User: A phenylalanine sits in a loop of my target, a Fels-1 prophage-like protein from Photobacterium, forming a greasy patch with nearby leucine and isoleucine side chains. What makes a nanobody suit this site?

The target: MALFVGFGWVQATPELGGSVYSPDKGVICDKVSGFCVDQYGISMGFTKEFLGQDAETKLMEKINQAGTEKFDAARYTFSNSVYCDSEQRTCFEDYDSDNLASDYIQILFPE

The starting nanobody: EVQLVESGGGLVQPGGSLRLSCAASGRPLSYLFTAWYRQAPGKGRELVAGINPAGKTKYADSVKGRFTISRDNAKNTLYLQMNSLRPEDTAVYYCAAGDLAGFGPNPYDEDDMDYWGQGTLVTVSS

Model: That residue is target F71, and nanobody F103 in CDR3 rests against it. The neighbouring CDR3 backbone hydrogen-bonds to target strand residues R75 and T77, while CDR1 and CDR2 cover target S79 to S81 and reach an acidic loop. Every structure and outcome here comes from computation, with no measurement behind it. Numbering runs sequentially along each chain, without an antibody scheme.

User: Nanobody D114, in CDR3, has no steady partner. Is the D114Q mutant better, worse or the same as the start?

Model: Better, by prediction, so it becomes the running best. Q114 hydrogen-bonds to Q65 on a target helix, and nanobody N52 gains a bond to the target N80 backbone. The longer, neutral amide probably reaches a partner that aspartate misses.

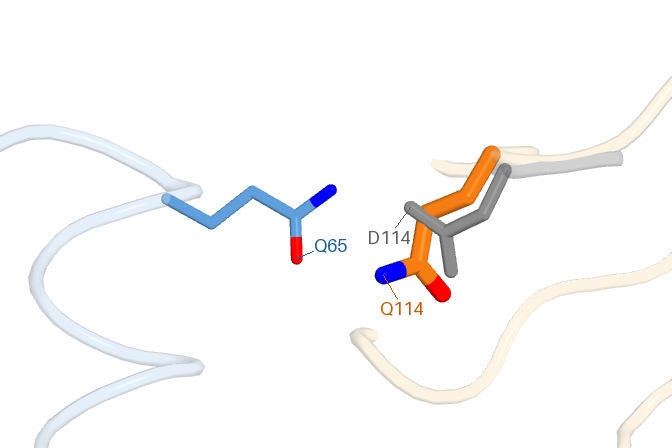
D114Q beside target Q65, with the old side chain gray, the new one orange and the target blue. Here and below, any dashes link polar atoms that lie close in one sampled model; some don't hold up in repeat predictions, and the text doesn't count them.

User: Nanobody S30, in CDR1, only grazes target V32. In which direction does S30E push binding?

Model: Nowhere; predicted binding stays put, and serine stays. Glutamate finds no lasting contact, suggesting a peripheral position.

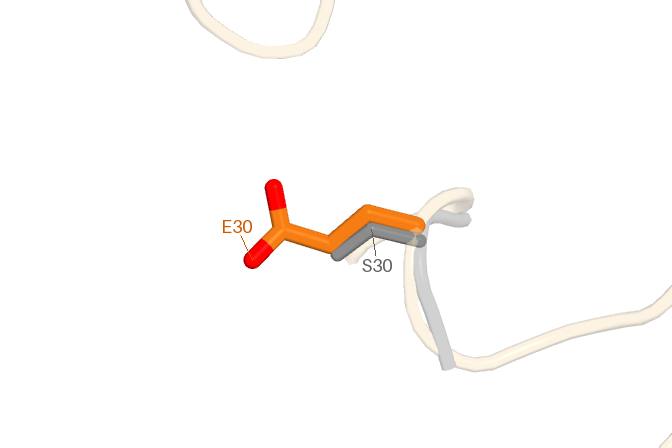
S30E, with no target residue near enough to draw.

User: Nanobody K56, in CDR2, bonds to the target E93 backbone and forms a salt bridge with D94. Is binding preserved with K56R?

Model: No, it is predicted to fall. Arginine keeps both interactions and leans on D94, but nanobody N52 loses its bond to the target N80 backbone. The bulkier head may unsettle CDR2 despite its matching charge.

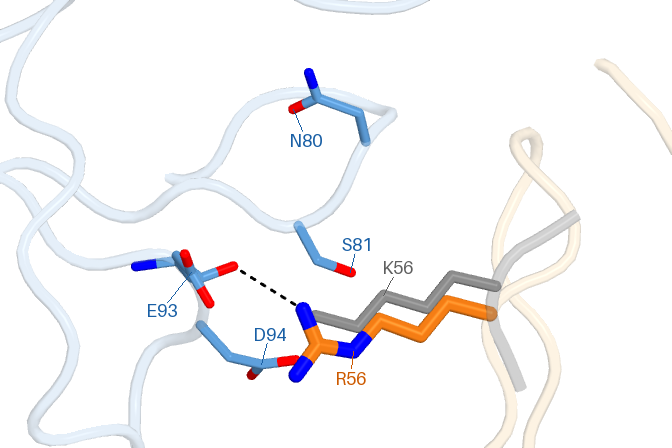
K56R with target N80, S81, E93 and D94.

User: Nanobody F33 rests on target S79, P105 on target Y83 and Y95, and Q114 bonds to target Q65. Do F33V, P105G and Q114D together strengthen or weaken binding?

Model: They are predicted to weaken it. V33 loses S79, G105 keeps only its backbone bond to target T77, and nanobody N52 disengages. Nanobody D114 and D99 pair with target K62 and K58 respectively, though that K58 also nears the nanobody's like-charged R27. Lost packing plausibly outweighs the new salt bridges, but this mutant cannot apportion blame.

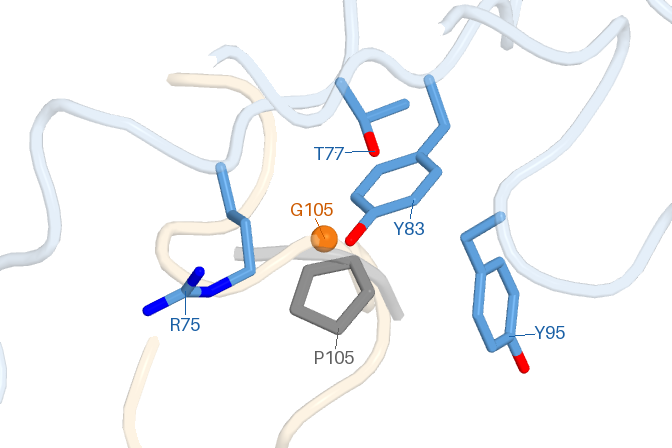
P105G with target R75, T77, Y83 and Y95.

User: Nanobody P53, in CDR2, lies against target V32 and S79. Does P53K make the binder less effective?

Model: Yes, far less effective in the prediction. Lysine keeps both contacts and bonds to target S33, yet nanobody P105 loses target Y95 and nanobody D112 loses target K70. Proline's rigidity may help seat the whole binder.

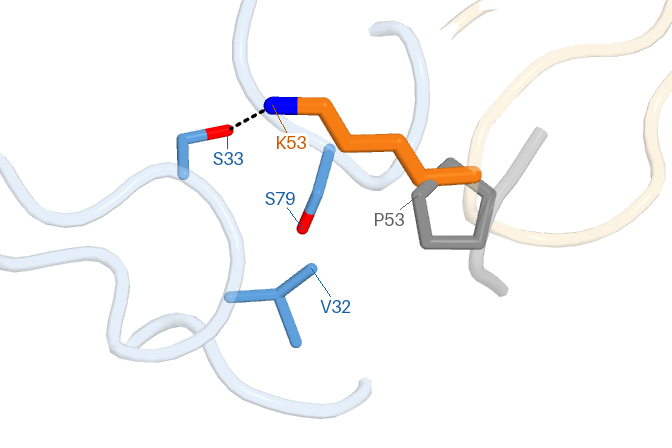
P53K with target V32, S33 and S79.

User: Nanobody P105, in CDR3, nestles against target Y83 and Y95. Rate P105I as a modification.

Model: Harmful, most likely, according to the model. Isoleucine retains both tyrosines and the backbone bond to target T77, but nanobody G104 loses its backbone bond to target R75. Proline probably shapes this turn as well as supplying nonpolar surface.

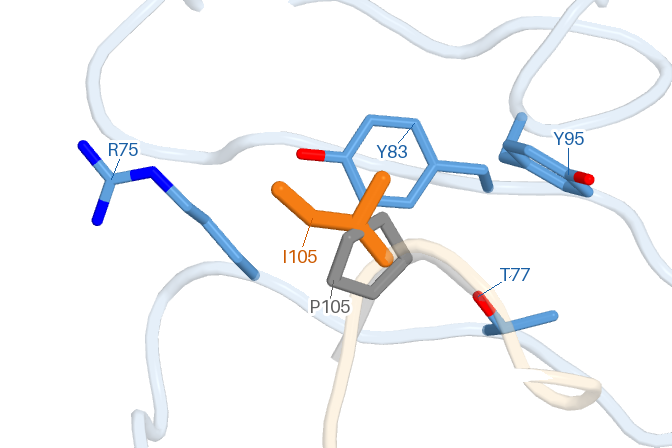
P105I with target R75, T77, Y83 and Y95.

User: Nanobody N52, in CDR2, touches target N80 and hydrogen-bonds to its backbone and to S81. Is N52D better, worse or the same as the running best?

Model: Predicted to be better, and it is carried forward with D114Q. Aspartate keeps the N80 packing and S81 bond but drops the backbone bond, so the contacts do not explain the gain. A carboxylate may simply be the better acceptor for serine.

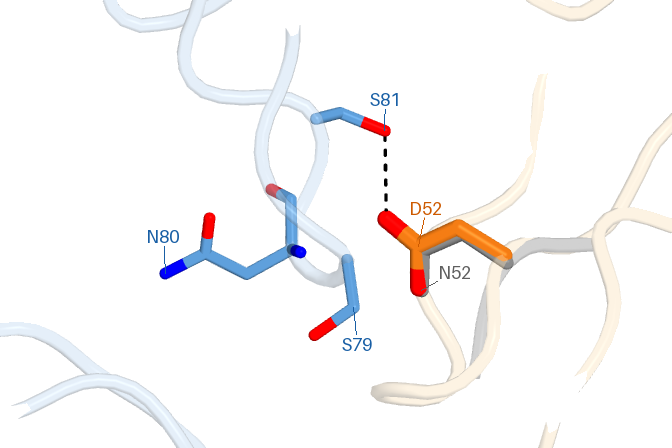
N52D with target S79, N80 and S81.

User: Nanobody A54, in CDR2, sits against target N80. Which way does A54S push binding?

Model: Neither way in the model, so alanine remains. Serine makes the same contact, and its hydroxyl apparently adds nothing.

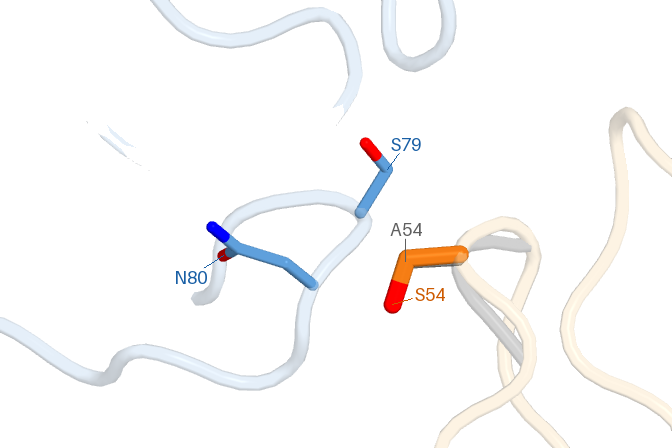
A54S with target S79 and N80.

User: Nanobody D52 engages target N80 and S81, L100 touches target K62 and A66, and N106 bonds to target Y95. Is binding preserved with D52E, L100I and N106P together?

Model: No, predicted binding drops sharply. The nanobody cannot be placed reliably, so there are no new contacts to interpret, and no single mutation can be blamed.

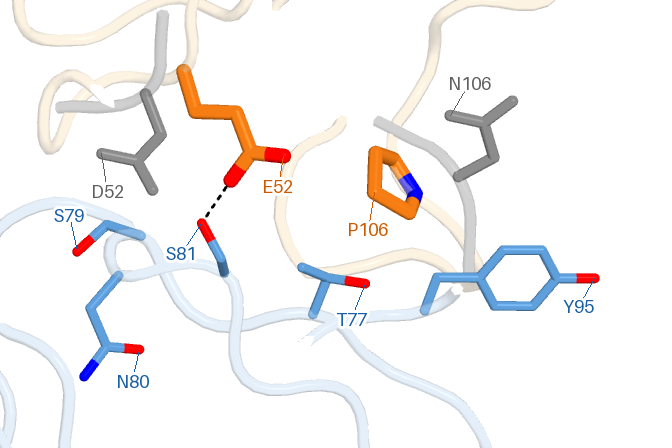
D52E and N106P with target T77, S79, N80, S81 and Y95.

User: Nanobody D112, in CDR3, forms a salt bridge with target K70. Does D112Y strengthen or weaken binding?

Model: Neither; predicted binding stays about the same, and the running best stands. Tyrosine lies along K70 and bonds to its backbone. Nanobody F103 gains a backbone bond to target D72 but leaves I42. The gains and losses seem to cancel.

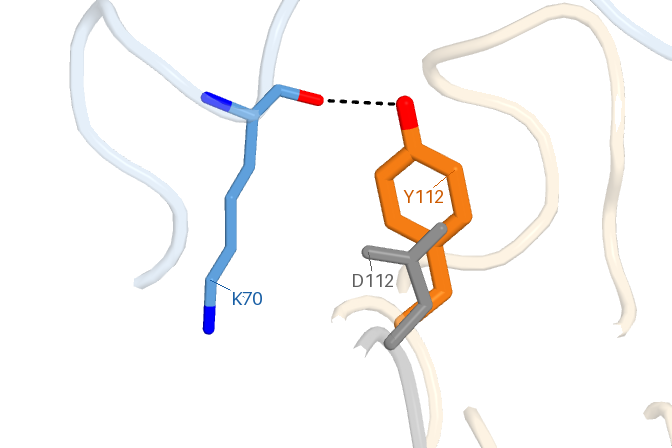
D112Y with target K70.

User: Nanobody K56 still holds target E93 and D94. Does K56F render the binder less effective?

Model: Yes, it is expected to be much less effective. Phenylalanine gives up both polar interactions and merely touches target N80. Taken with the arginine result, this suggests the acidic loop prefers a positive charge on a slender side chain.

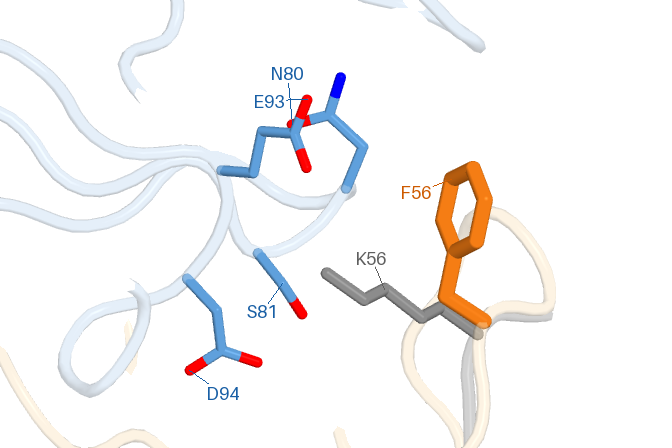
K56F with target N80, S81, E93 and D94.

User: Nanobody N106, in CDR3, touches and hydrogen-bonds to target Y95. How do you rate N106M?

Model: Most likely very harmful, as the prediction yields no trustworthy placement. Methionine cannot reproduce the amide's hydrogen bonding, and a small polar residue may also support the loop's shape. That would fit the earlier mutant containing N106P too.

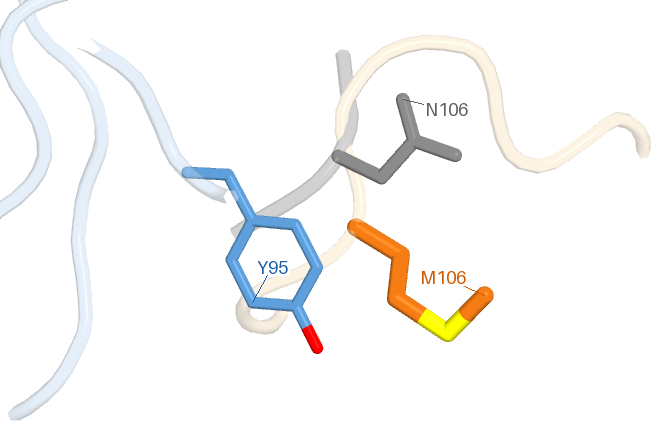
N106M with target Y95.

User: Nanobody F33, in CDR1, covers target S79. Is F33V alone better, worse or the same as the running best?

Model: Far worse, by prediction. Valine makes no steady contact, and CDR3 shifts: nanobody L100 moves from target A66 toward S79, G102 swaps its backbone partner from target T77 to D72, and F103 leaves target I42. The ring may brace CDR3 in position.

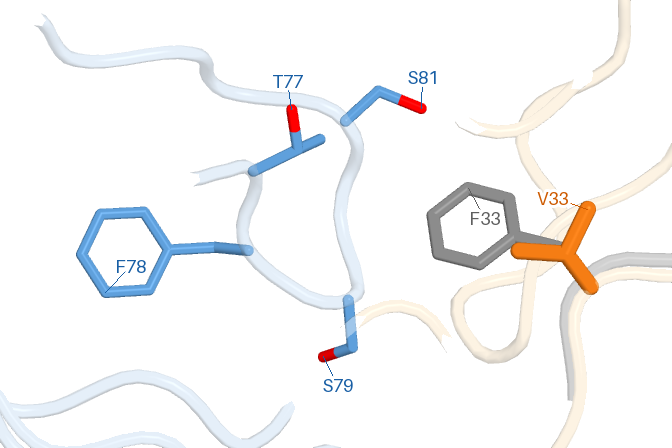
F33V with target T77, F78, S79 and S81.

User: Nanobody T34, in CDR1, has no steady target contact, A101 in CDR3 brushes target F35 and T77, and D112 pairs with target K70. In which direction do T34A, A101G and D112Y together push binding?

Model: Upward in the prediction, and all three join the running best. A34 stays off the target, G101 skims T77, and Y112 lies along K70, bonding to its backbone. Nanobody D109 and D111 gain contacts with K70 and F103 bonds to the target D72 backbone, while nanobody K58 loses target D94. D112Y alone is neutral, so the gain probably needs at least one of the smaller side chains, perhaps to let the loops settle.

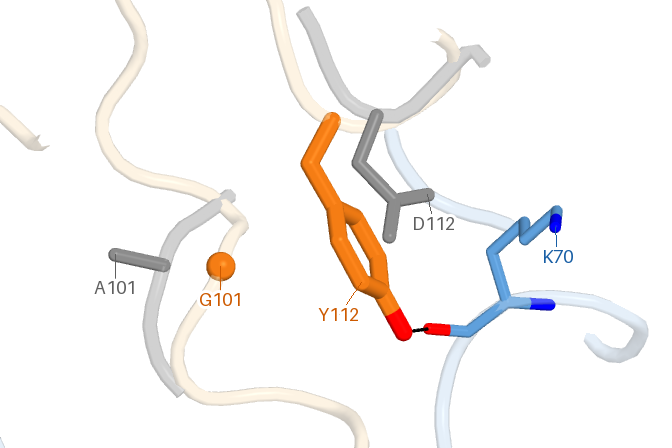
D112Y and A101G with target K70.

User: Nanobody G101 now only skims target T77. Is binding preserved with G101Q?

Model: No, modelled binding is reduced. Glutamine reaches target S33, and nanobody K58 regains target D94. However, nanobody F103 loses target I42 and D72, and D109 loses target K70. Bulk here probably displaces CDR3.

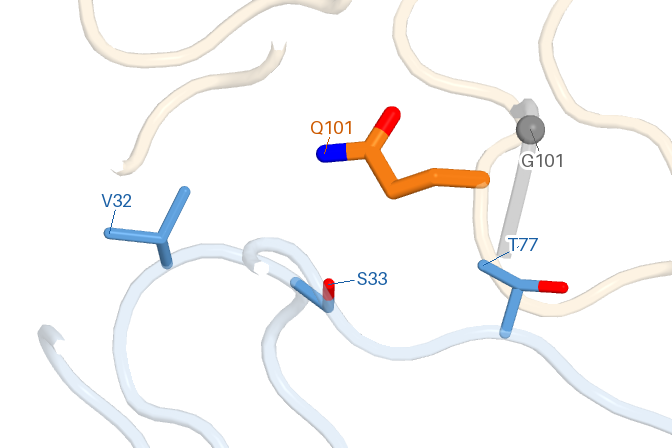
G101Q with target V32, S33 and T77.

User: Nanobody P53 still rests on target V32 and S79. Does P53Q strengthen or weaken binding?

Model: It is predicted to weaken it greatly. Glutamine touches the same residues, so the contacts offer little explanation. With lysine also faring badly, proline's constrained backbone looks like the important feature.

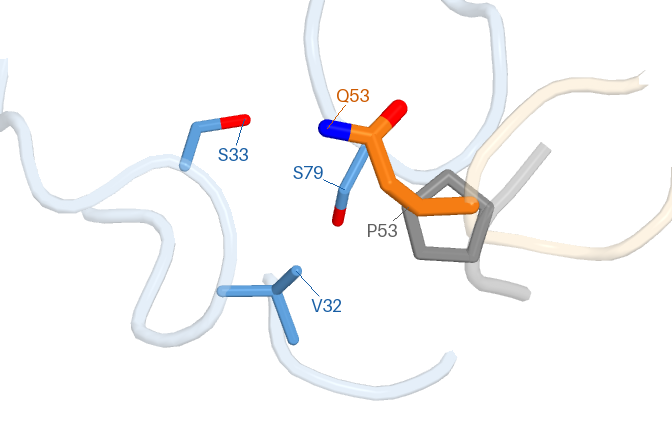
P53Q with target V32, S33 and S79.

User: Nanobody Y31 meets target V32, while G101 grazes target T77 and P107 presses against it. Do Y31F, G101S and P107Y together make the binder less effective?

Model: Yes, far less effective as computed, with no dependable arrangement of the complex. Larger side chains near T77 might crowd CDR3, but the three mutations' effects cannot be separated.

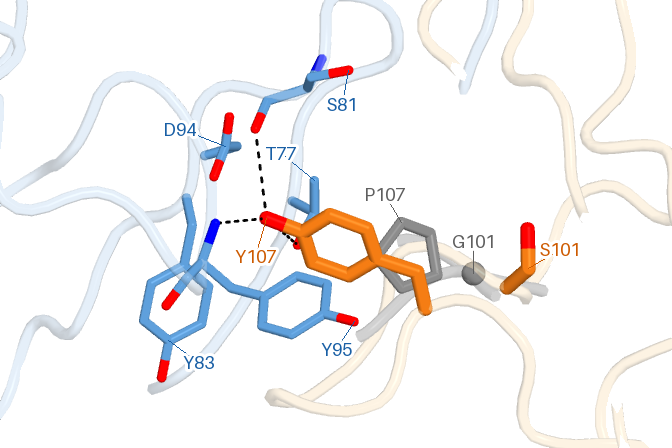
P107Y and G101S with target T77, S81, Y83, D94 and Y95.

User: Nanobody F33 still lies over target S79. Rate F33Y.

Model: Very harmful, most likely, going by the prediction. Tyrosine bonds to the target F78 backbone, but both it and nanobody D52 lose their packing against S79. Since valine also does poorly, the space seems fitted to phenylalanine, with little room even for a hydroxyl.

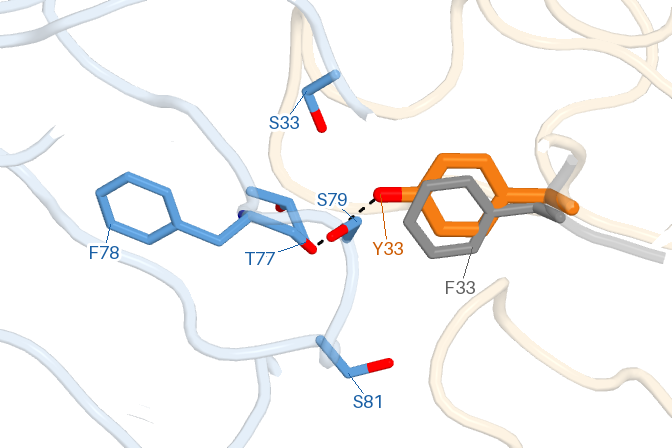
F33Y with target S33, T77, F78, S79 and S81.

User: Nanobody L100, in CDR3, lies along target helix residues K62, Q65 and A66. Is L100Y better, worse or the same as the running best?

Model: About the same in the model, so leucine stays. Tyrosine keeps those contacts and bonds to Q65, and nanobody D99 pairs with K62. Meanwhile nanobody F103 loses target I42 and D109 loses target K70, which may offset the gains.

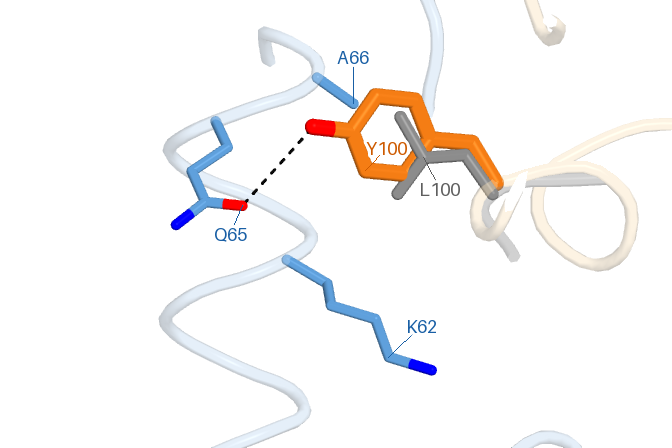
L100Y with target K62, Q65 and A66.

User: Which design is best overall?

Model: The one carrying T34A, N52D, A101G, D112Y and D114Q. It is predicted to bind far better than the start, with a confidently modelled interface.

Its sequence: EVQLVESGGGLVQPGGSLRLSCAASGRPLSYLFAAWYRQAPGKGRELVAGIDPAGKTKYADSVKGRFTISRDNAKNTLYLQMNSLRPEDTAVYYCAAGDLGGFGPNPYDEDYMQYWGQGTLVTVSS

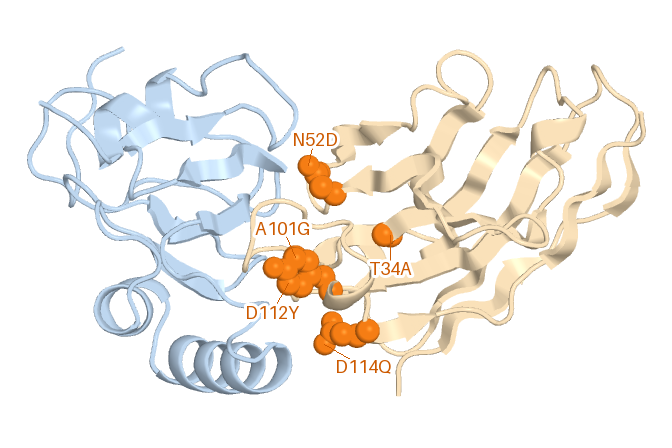
The whole final complex, with the target pale blue, the nanobody pale orange and side chains that differ from the start as orange spheres.

User: What does this target want from a binder?

Model: The predictions favor a CDR3 whose backbone bonds to target T77 and D72 while nanobody F103 fills the patch around target I42, L59, I63 and F71. F103 itself is never mutated, so its role is inferred from contacts. Around it, they favor a very small residue at nanobody position 101, proline at 105 against the target tyrosines, and asparagine at 106.

In CDR1 and CDR2, they favor phenylalanine at 33, aspartate at 52 and proline at 53 around target S79 to S81, with lysine at 56 facing the acidic loop. Nanobody Q114 suits target Q65, and nanobody D109, D111 and Y112 gather around target K70. Nanobody positions 30, 54, 100 and 112 tolerate the single mutations tried.

The predictions argue against replacing nanobody P53 or P105, resizing F33, adding bulk at 101, or trading the polar side chains at 56 and 106 for greasy ones. Even conservative mutations such as K56R and F33Y lower predicted binding, and a new hydrogen bond is no sure gain when established contacts slip elsewhere.